# Nanobody swaps at the YbaQ interface

The target is the bacterial putative HTH-type transcriptional regulator YbaQ.

Target sequence: MADFNPIHPGEVLLEDFMRPMGLTRYALAKALGVTQVRIGEIVHGKRAISPDTALRLARYFGTSAEFWVNMQAAYELELARSTLGATIADQVSPRAA

Starting nanobody, numbered sequentially along the chain: ELQLVESGGGLVQAGGSLTVSCAASGDVYKIVSMGWSRQAPGKERELVAEIRSSGKTFYADTVKGRFTISRDNAKNTLYLQMNSLKPEDTAMYYCAARAPGEYGIYPHWGQGTQVTVSG

Modelled complex:
């Protein structure tokens, strides 16, 4: 299995939702009732999509909230595997059956 | 359902060029990245190149400067232009497309196309 680089859910929000729909950060922030700073940090990969943000995105875009929450969780796990995996393998042995 | 079909592989002389293609069909609107991996006999599969929806590209150091990944969004087709080919580039080349699913972003794989570089 190839090791692709992790994709932050904010990149998906920007490139696969906002840009195709012509939505600016200002317009989305206003529609969601959040600050432009929050949206900006999310799309630049500096802020996680919290459950609060996921519920707002789900309502606005017509996705489930789980779509965003699960993408965020998977991103964090992928990143941890690539940065911490060897260390953890050295520190923790599988439990023998 | 997302399907990927590679084509364009073949035999080429060292120093030559070849382009491989990957046609995507089905749920293509969900794709968030596409890329190429390769597997030579007796070796593990390795990432060769990736392109994101933004157009941002990533290359393995072993192919940087020689290979170019591109995507034609109108045709849902991914390309890999391979120049200055070497015998060590011989491998099965696999197309991948990543799309969000219920529990994260999952890669979908094609069947592969063989590239053989003779010295």

All structures and binding effects described here come from computer modelling, with variants compared by a calculated score rather than by experiment.

## CDR3 and a peripheral CDR2 site

Round 1. How does Ile105Tyr, in the nanobody's CDR3, compare with the starting design?

Result: It is inferior by the score, so the starting design remains the current lead. Ile105 rests against the target's Ile7 and Met71. Tyrosine keeps both contacts, reaches target Val12 and hydrogen-bonds to the backbone of Ile7. These additions do not explain the decline, though a bulky ring with a polar tip may suit this nonpolar patch poorly.

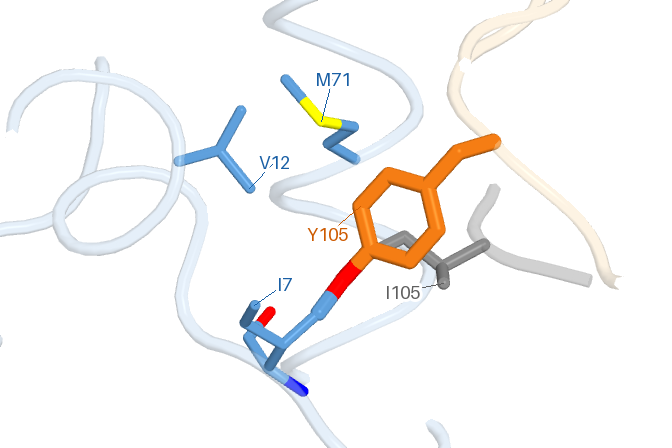
Ile105Tyr is shown with the old side chain in gray, the new one in orange, and target Ile7, Val12 and Met71 in blue. The close-ups each come from a single predicted structure, whose polar contacts are dashed; a bond that most other predictions lack is treated as absent in the text.

Round 2. What happens when the neighboring CDR3 residue undergoes the swap Tyr106Val?

Result: Predicted binding is improved, and Val106 enters the current lead. Neither tyrosine nor valine makes a lasting contact with the target, so any benefit is presumably indirect, perhaps through the shape of the loop.

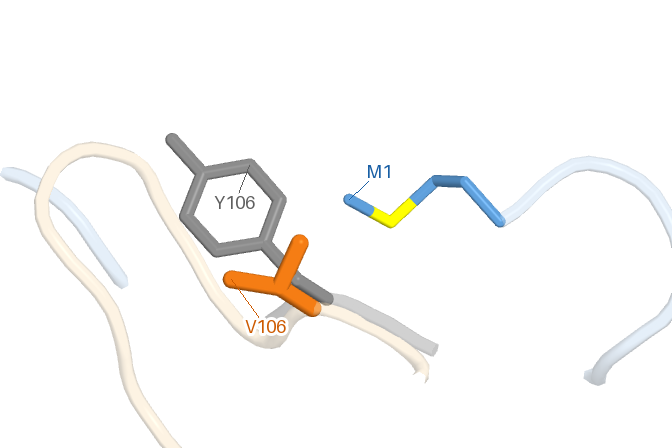
Tyr106Val is shown with target Met1.

Round 3. With Val106 in place, what does Ile105Pro do?

Result: The calculation strongly disfavors it, and Ile105 stays. Proline gives up the contacts with target Ile7 and Met71, and the nanobody settles into a different position. Its Ser33 now meets target Phe4 and its Glu50 hydrogen-bonds to target Asn5, but its Val32 and Trp109 lose touch with target Asp16 and Phe4, respectively. Proline restricts the backbone and has little reach, so it probably distorts the loop as well as removing a hydrophobic anchor.

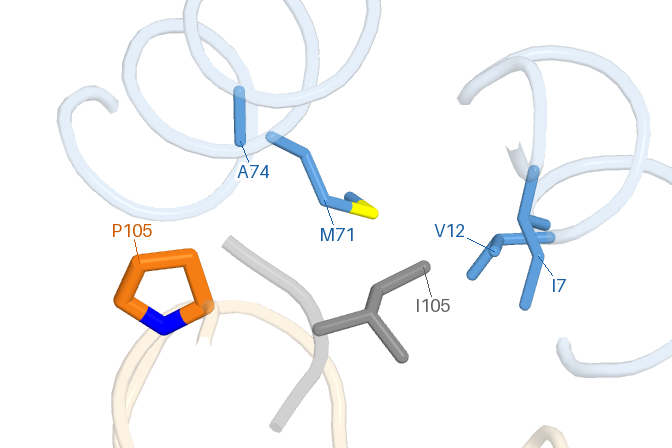
Ile105Pro appears with target Ile7, Val12, Met71 and Ala74.

Round 4. In CDR2, what is the effect of Phe58Ile?

Result: The swap is predicted to be neutral and is not kept. Both side chains only graze target Asn5, which suggests that the aromatic ring contributes little in this design.

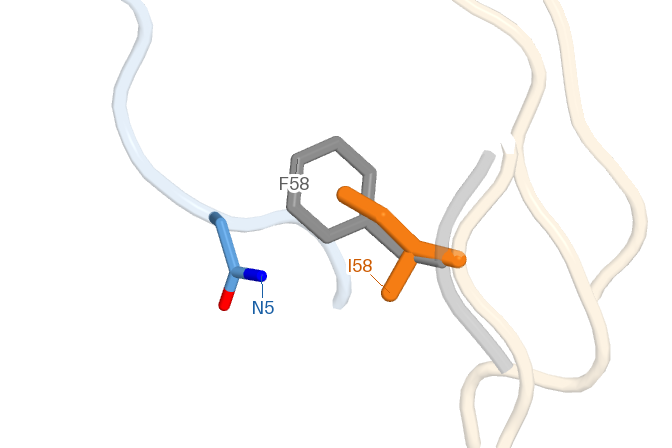
Phe58Ile is drawn beside target Asn5.

## The CDR3 prolines

Round 5. How does the design respond to Pro100Met?

Result: This variant is superior by the score and becomes the current lead. Pro100 lies against target Phe67, whereas methionine reaches both Phe67 and Phe17. A longer, flexible nonpolar chain plausibly fits these aromatic rings well.

The effects also spread. Nanobody Arg45 gains a salt bridge to target Asp3, while nanobody Glu50 hydrogen-bonds to the backbone of target Asn5 and nanobody Phe58 closes against that residue. Contacts from nanobody Val32, Ile105 and Trp109 to target Val12, Ile7 and Phe4, respectively, are lost, so the net gain may not be purely local.

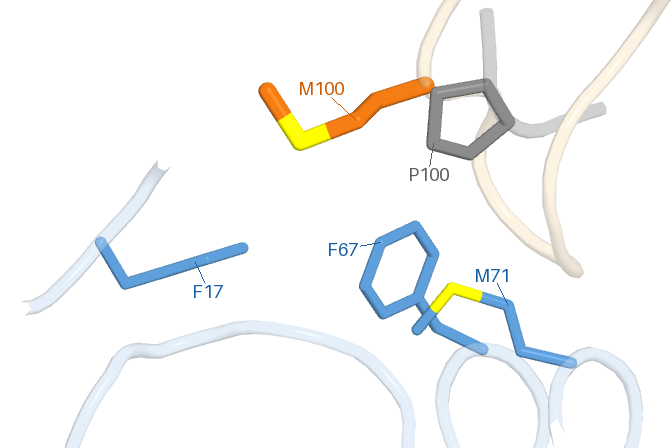
Pro100Met is shown with target Phe17, Phe67 and Met71.

Round 6. What follows when Pro107Glu puts a negative charge into the same loop?

Result: Predicted binding is unchanged, and Pro107 is retained. Either residue touches target Met1, and glutamate finds no salt-bridge partner on the target. Nanobody Val32 regains its contact with target Val12, without evident benefit.

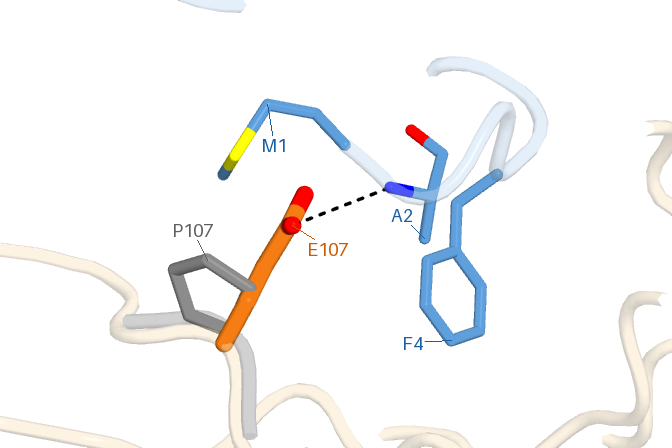
Pro107Glu appears with target Met1, Ala2 and Phe4.

## CDR2 and the acidic helix

Round 7. How does Ser53Asn, in CDR2, fare?

Result: It is level with the current lead by the score and is set aside. Serine hydrogen-bonds to target Asp16, and so does asparagine. The hydroxyl and the amide appear to do the same job.

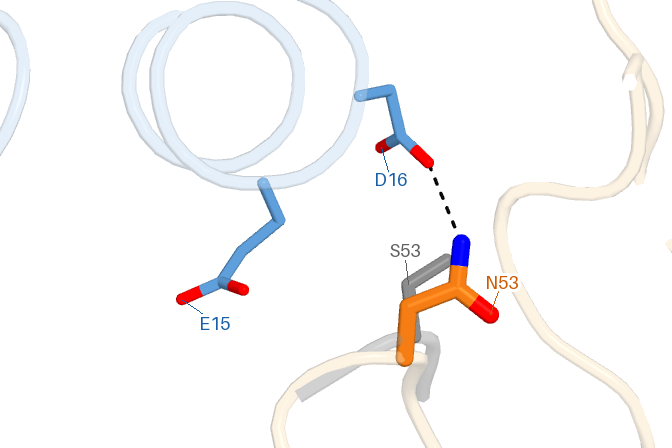
Ser53Asn is drawn with target Glu15 and Asp16.

Round 8. What about a positive charge at that position, through Ser53Lys?

Result: The calculation has no preference, so Ser53 stays. Lysine replaces the hydrogen bond to target Asp16 with a salt bridge and close packing, and nanobody Met100 also reaches Asp16. However, nanobody Arg45 loses its salt bridge to target Asp3, and nanobody Ser54 leaves target Glu15. These changes may cancel, and surface salt bridges often yield little because both charges must give up some contact with water.

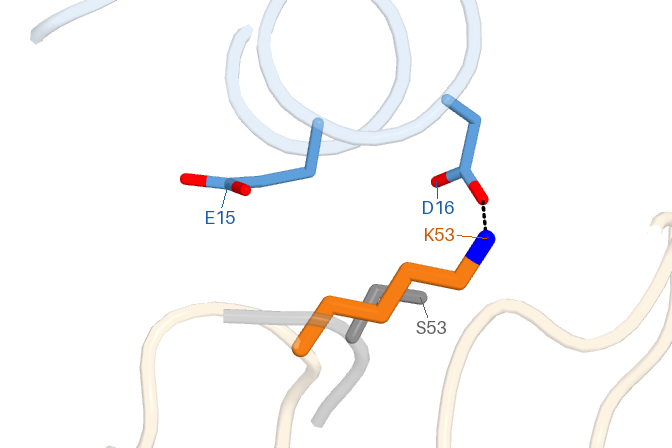
Ser53Lys is shown with target Glu15 and Asp16.

Round 9. One residue along, what does Ser54Tyr do?

Result: Its predicted effect is neutral, and it is not carried forward. Serine touches target Glu15, and tyrosine keeps that contact while also lying against target Glu11 and hydrogen-bonding to it. Elsewhere, target Met1 gains nanobody Ala96 as a partner but loses Pro107. The nanobody's Arg52 drops its hydrogen bond to the target's Asn5 backbone, and its Tyr103 parts from target Ser64. The local gain may be offset by these losses.

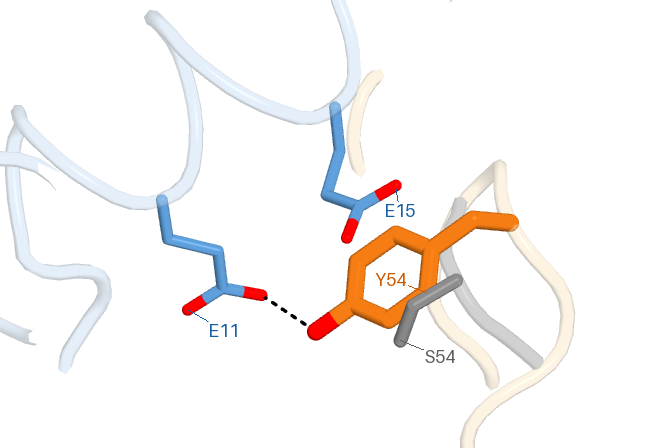
Ser54Tyr appears with target Glu11 and Glu15.

## Across the CDR2 and CDR3 surface

Round 10. Back in CDR3, how does the shorter side chain of Ile105Val perform?

Result: Predicted binding stays about the same, and the current lead keeps isoleucine. In this background, Ile105 has target Met71 as its steady partner, and valine preserves that contact, although nanobody Tyr103 loses target Ser64. A smaller aliphatic group seems sufficient to match isoleucine.

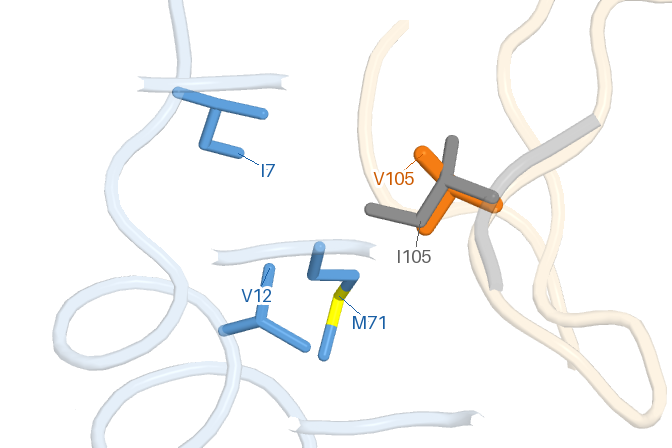
Ile105Val is drawn with target Ile7, Val12 and Met71.

Round 11. What is the outcome of Ser54Lys, in CDR2?

Result: The swap is neither favored nor disfavored, and Ser54 remains. Like serine, lysine leans on target Glu15, forming no salt bridge despite the acids nearby. Nanobody Ala96 picks up target Met1. Placing opposite charges close together does not ensure that they pair.

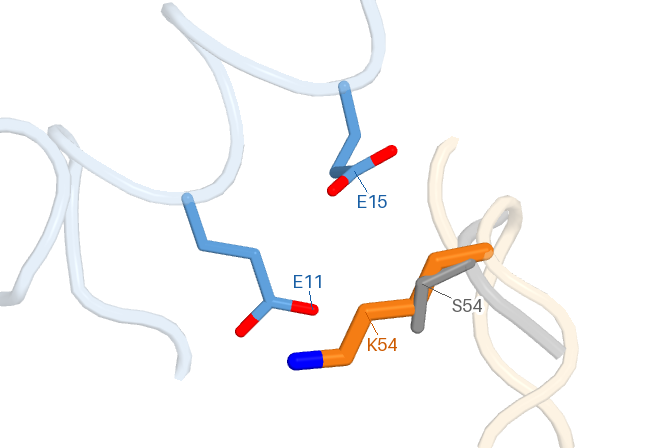
Ser54Lys is shown with target Glu11 and Glu15.

Round 12. What happens when Ala97Gly removes a methyl group at the base of CDR3?

Result: The two designs are comparable by the score, so Ala97 is kept. Alanine and glycine each only brush target Phe4, leaving little direct contact to lose. Nanobody Tyr103 separates from target Ser64 at no apparent cost.

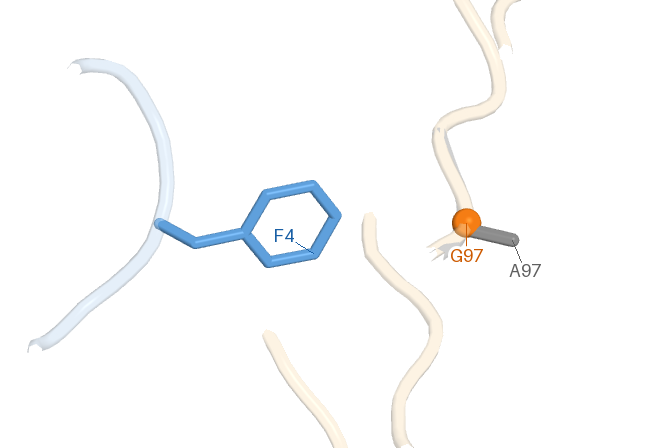
Ala97Gly appears beside target Phe4.

Round 13. How does Glu50Tyr, at the start of CDR2, affect the design?

Result: Predicted binding is greatly reduced, and the swap is rejected. Glu50 sits against target Phe4 and hydrogen-bonds to both the backbone and side chain of target Asn5. Tyrosine keeps the Phe4 contact and the backbone bond, but exchanges the bond to the Asn5 side chain for packing and a hydrogen bond with target Asp3.

Asp3 in turn loses its hydrogen bond with nanobody Ser37 and its salt bridge with nanobody Arg45, while nanobody Arg98 releases the Asn5 backbone. A regained contact between nanobody Val32 and target Val12 does not compensate. The large ring probably disrupts the polar network around the target's N-terminal segment.

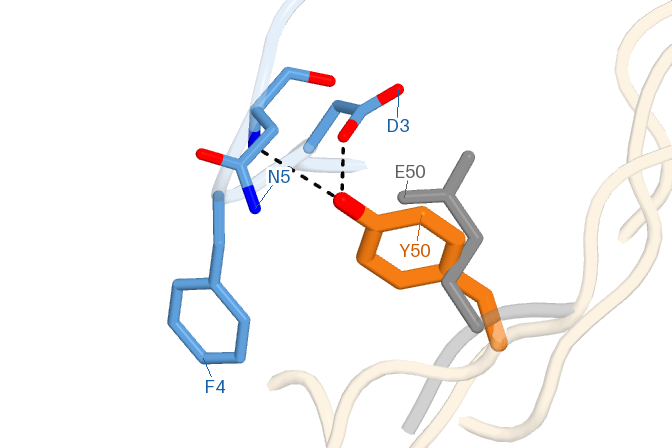
Glu50Tyr is drawn with target Asp3, Phe4 and Asn5.

Round 14. In CDR3, how does the branched side chain of Met100Ile compare?

Result: This swap is predicted to be neutral, and Met100 stays. Isoleucine contacts target Phe17 and Phe67 just as methionine does. That supports the idea that reaching both rings matters more than having methionine's sulfur or flexibility.

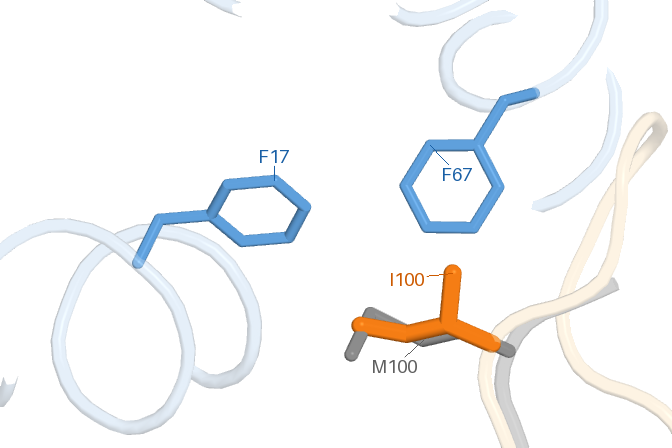
Met100Ile is shown with target Phe17 and Phe67.

Round 15. What does Ile105Leu do by moving the branch point of this CDR3 side chain?

Result: It is favored by the calculation, and Leu105 joins the current lead. Both isomers rest on target Met71, and nanobody Tyr103 loses its contact with target Ser64, so the contacts alone do not explain the gain. Leucine may fit the surface more closely or place less strain on the loop.

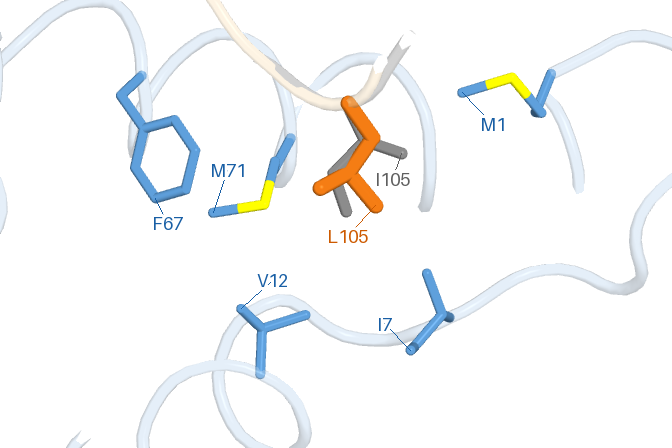
Ile105Leu appears with target Met1, Ile7, Val12, Phe67 and Met71.

Round 16. With Leu105 present, how does Ser53Lys fare in CDR2?

Result: Predicted binding is again unchanged, and Ser53 is retained. As before, a salt bridge and packing replace the hydrogen bond to target Asp16, which nanobody Met100 also touches. Meanwhile, nanobody Val32 and Ser54 lose target Asp16 and Glu15, respectively, and nanobody Ser37 loses its hydrogen bond to target Asp3. In both backgrounds, lysine seems merely to redistribute contacts.

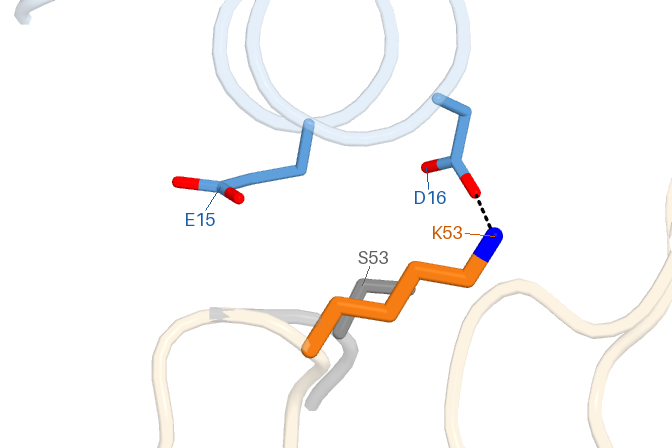
Ser53Lys is drawn beside target Glu15 and Asp16.

## The whole interface

The best design overall combines Tyr106Val, Pro100Met and Ile105Leu, and is far superior to the start by the score. Its interface is modelled with confidence.

Final sequence: ELQLVESGGGLVQAGGSLTVSCAASGDVYKIVSMGWSRQAPGKERELVAEIRSSGKTFYADTVKGRFTISRDNAKNTLYLQMNSLKPEDTAMYYCAARAMGEYGLVPHWGQGTQVTVSG

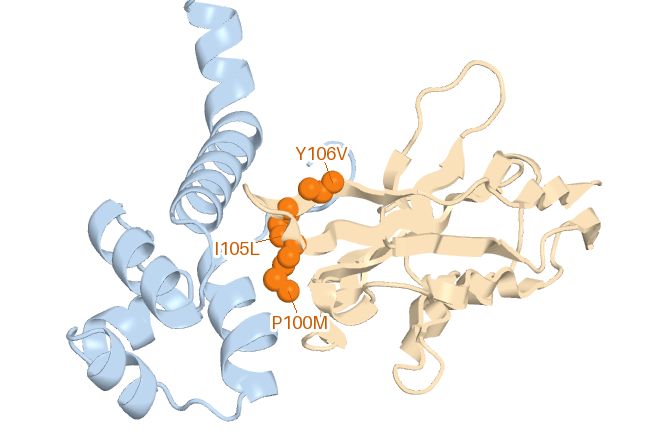
The final complex shows the target in pale blue and the nanobody in pale orange, with side chains that differ from the start as orange spheres.

The predictions favor nonpolar CDR3 side chains against the target's hydrophobic helical surface. Nanobody position 100 does best with a residue that reaches target Phe17 and Phe67, such as methionine or isoleucine. At position 105, facing target Met71, leucine is preferred over isoleucine, which valine matches. At position 106, valine is preferred over tyrosine despite making no steady contact.

They also favor preserving the grip on the target's N-terminal segment. Nanobody Leu47, Glu50, Ala96 and Arg98 surround target Phe4, while nanobody Glu50, Arg52 and Arg98 hydrogen-bond to target Asn5 and nanobody Ser37 to target Asp3. Of these, only Glu50 is tested by a swap, so the others' roles rest on the modelled structure.

Along the acidic helix, nanobody Arg52 pairs with target Glu11, and serines suffice at nanobody positions 53 and 54, where added bulk or positive charge brings no predicted gain. The calculations argue against tyrosine at nanobody position 105 and, most strongly, against proline there or tyrosine in place of Glu50.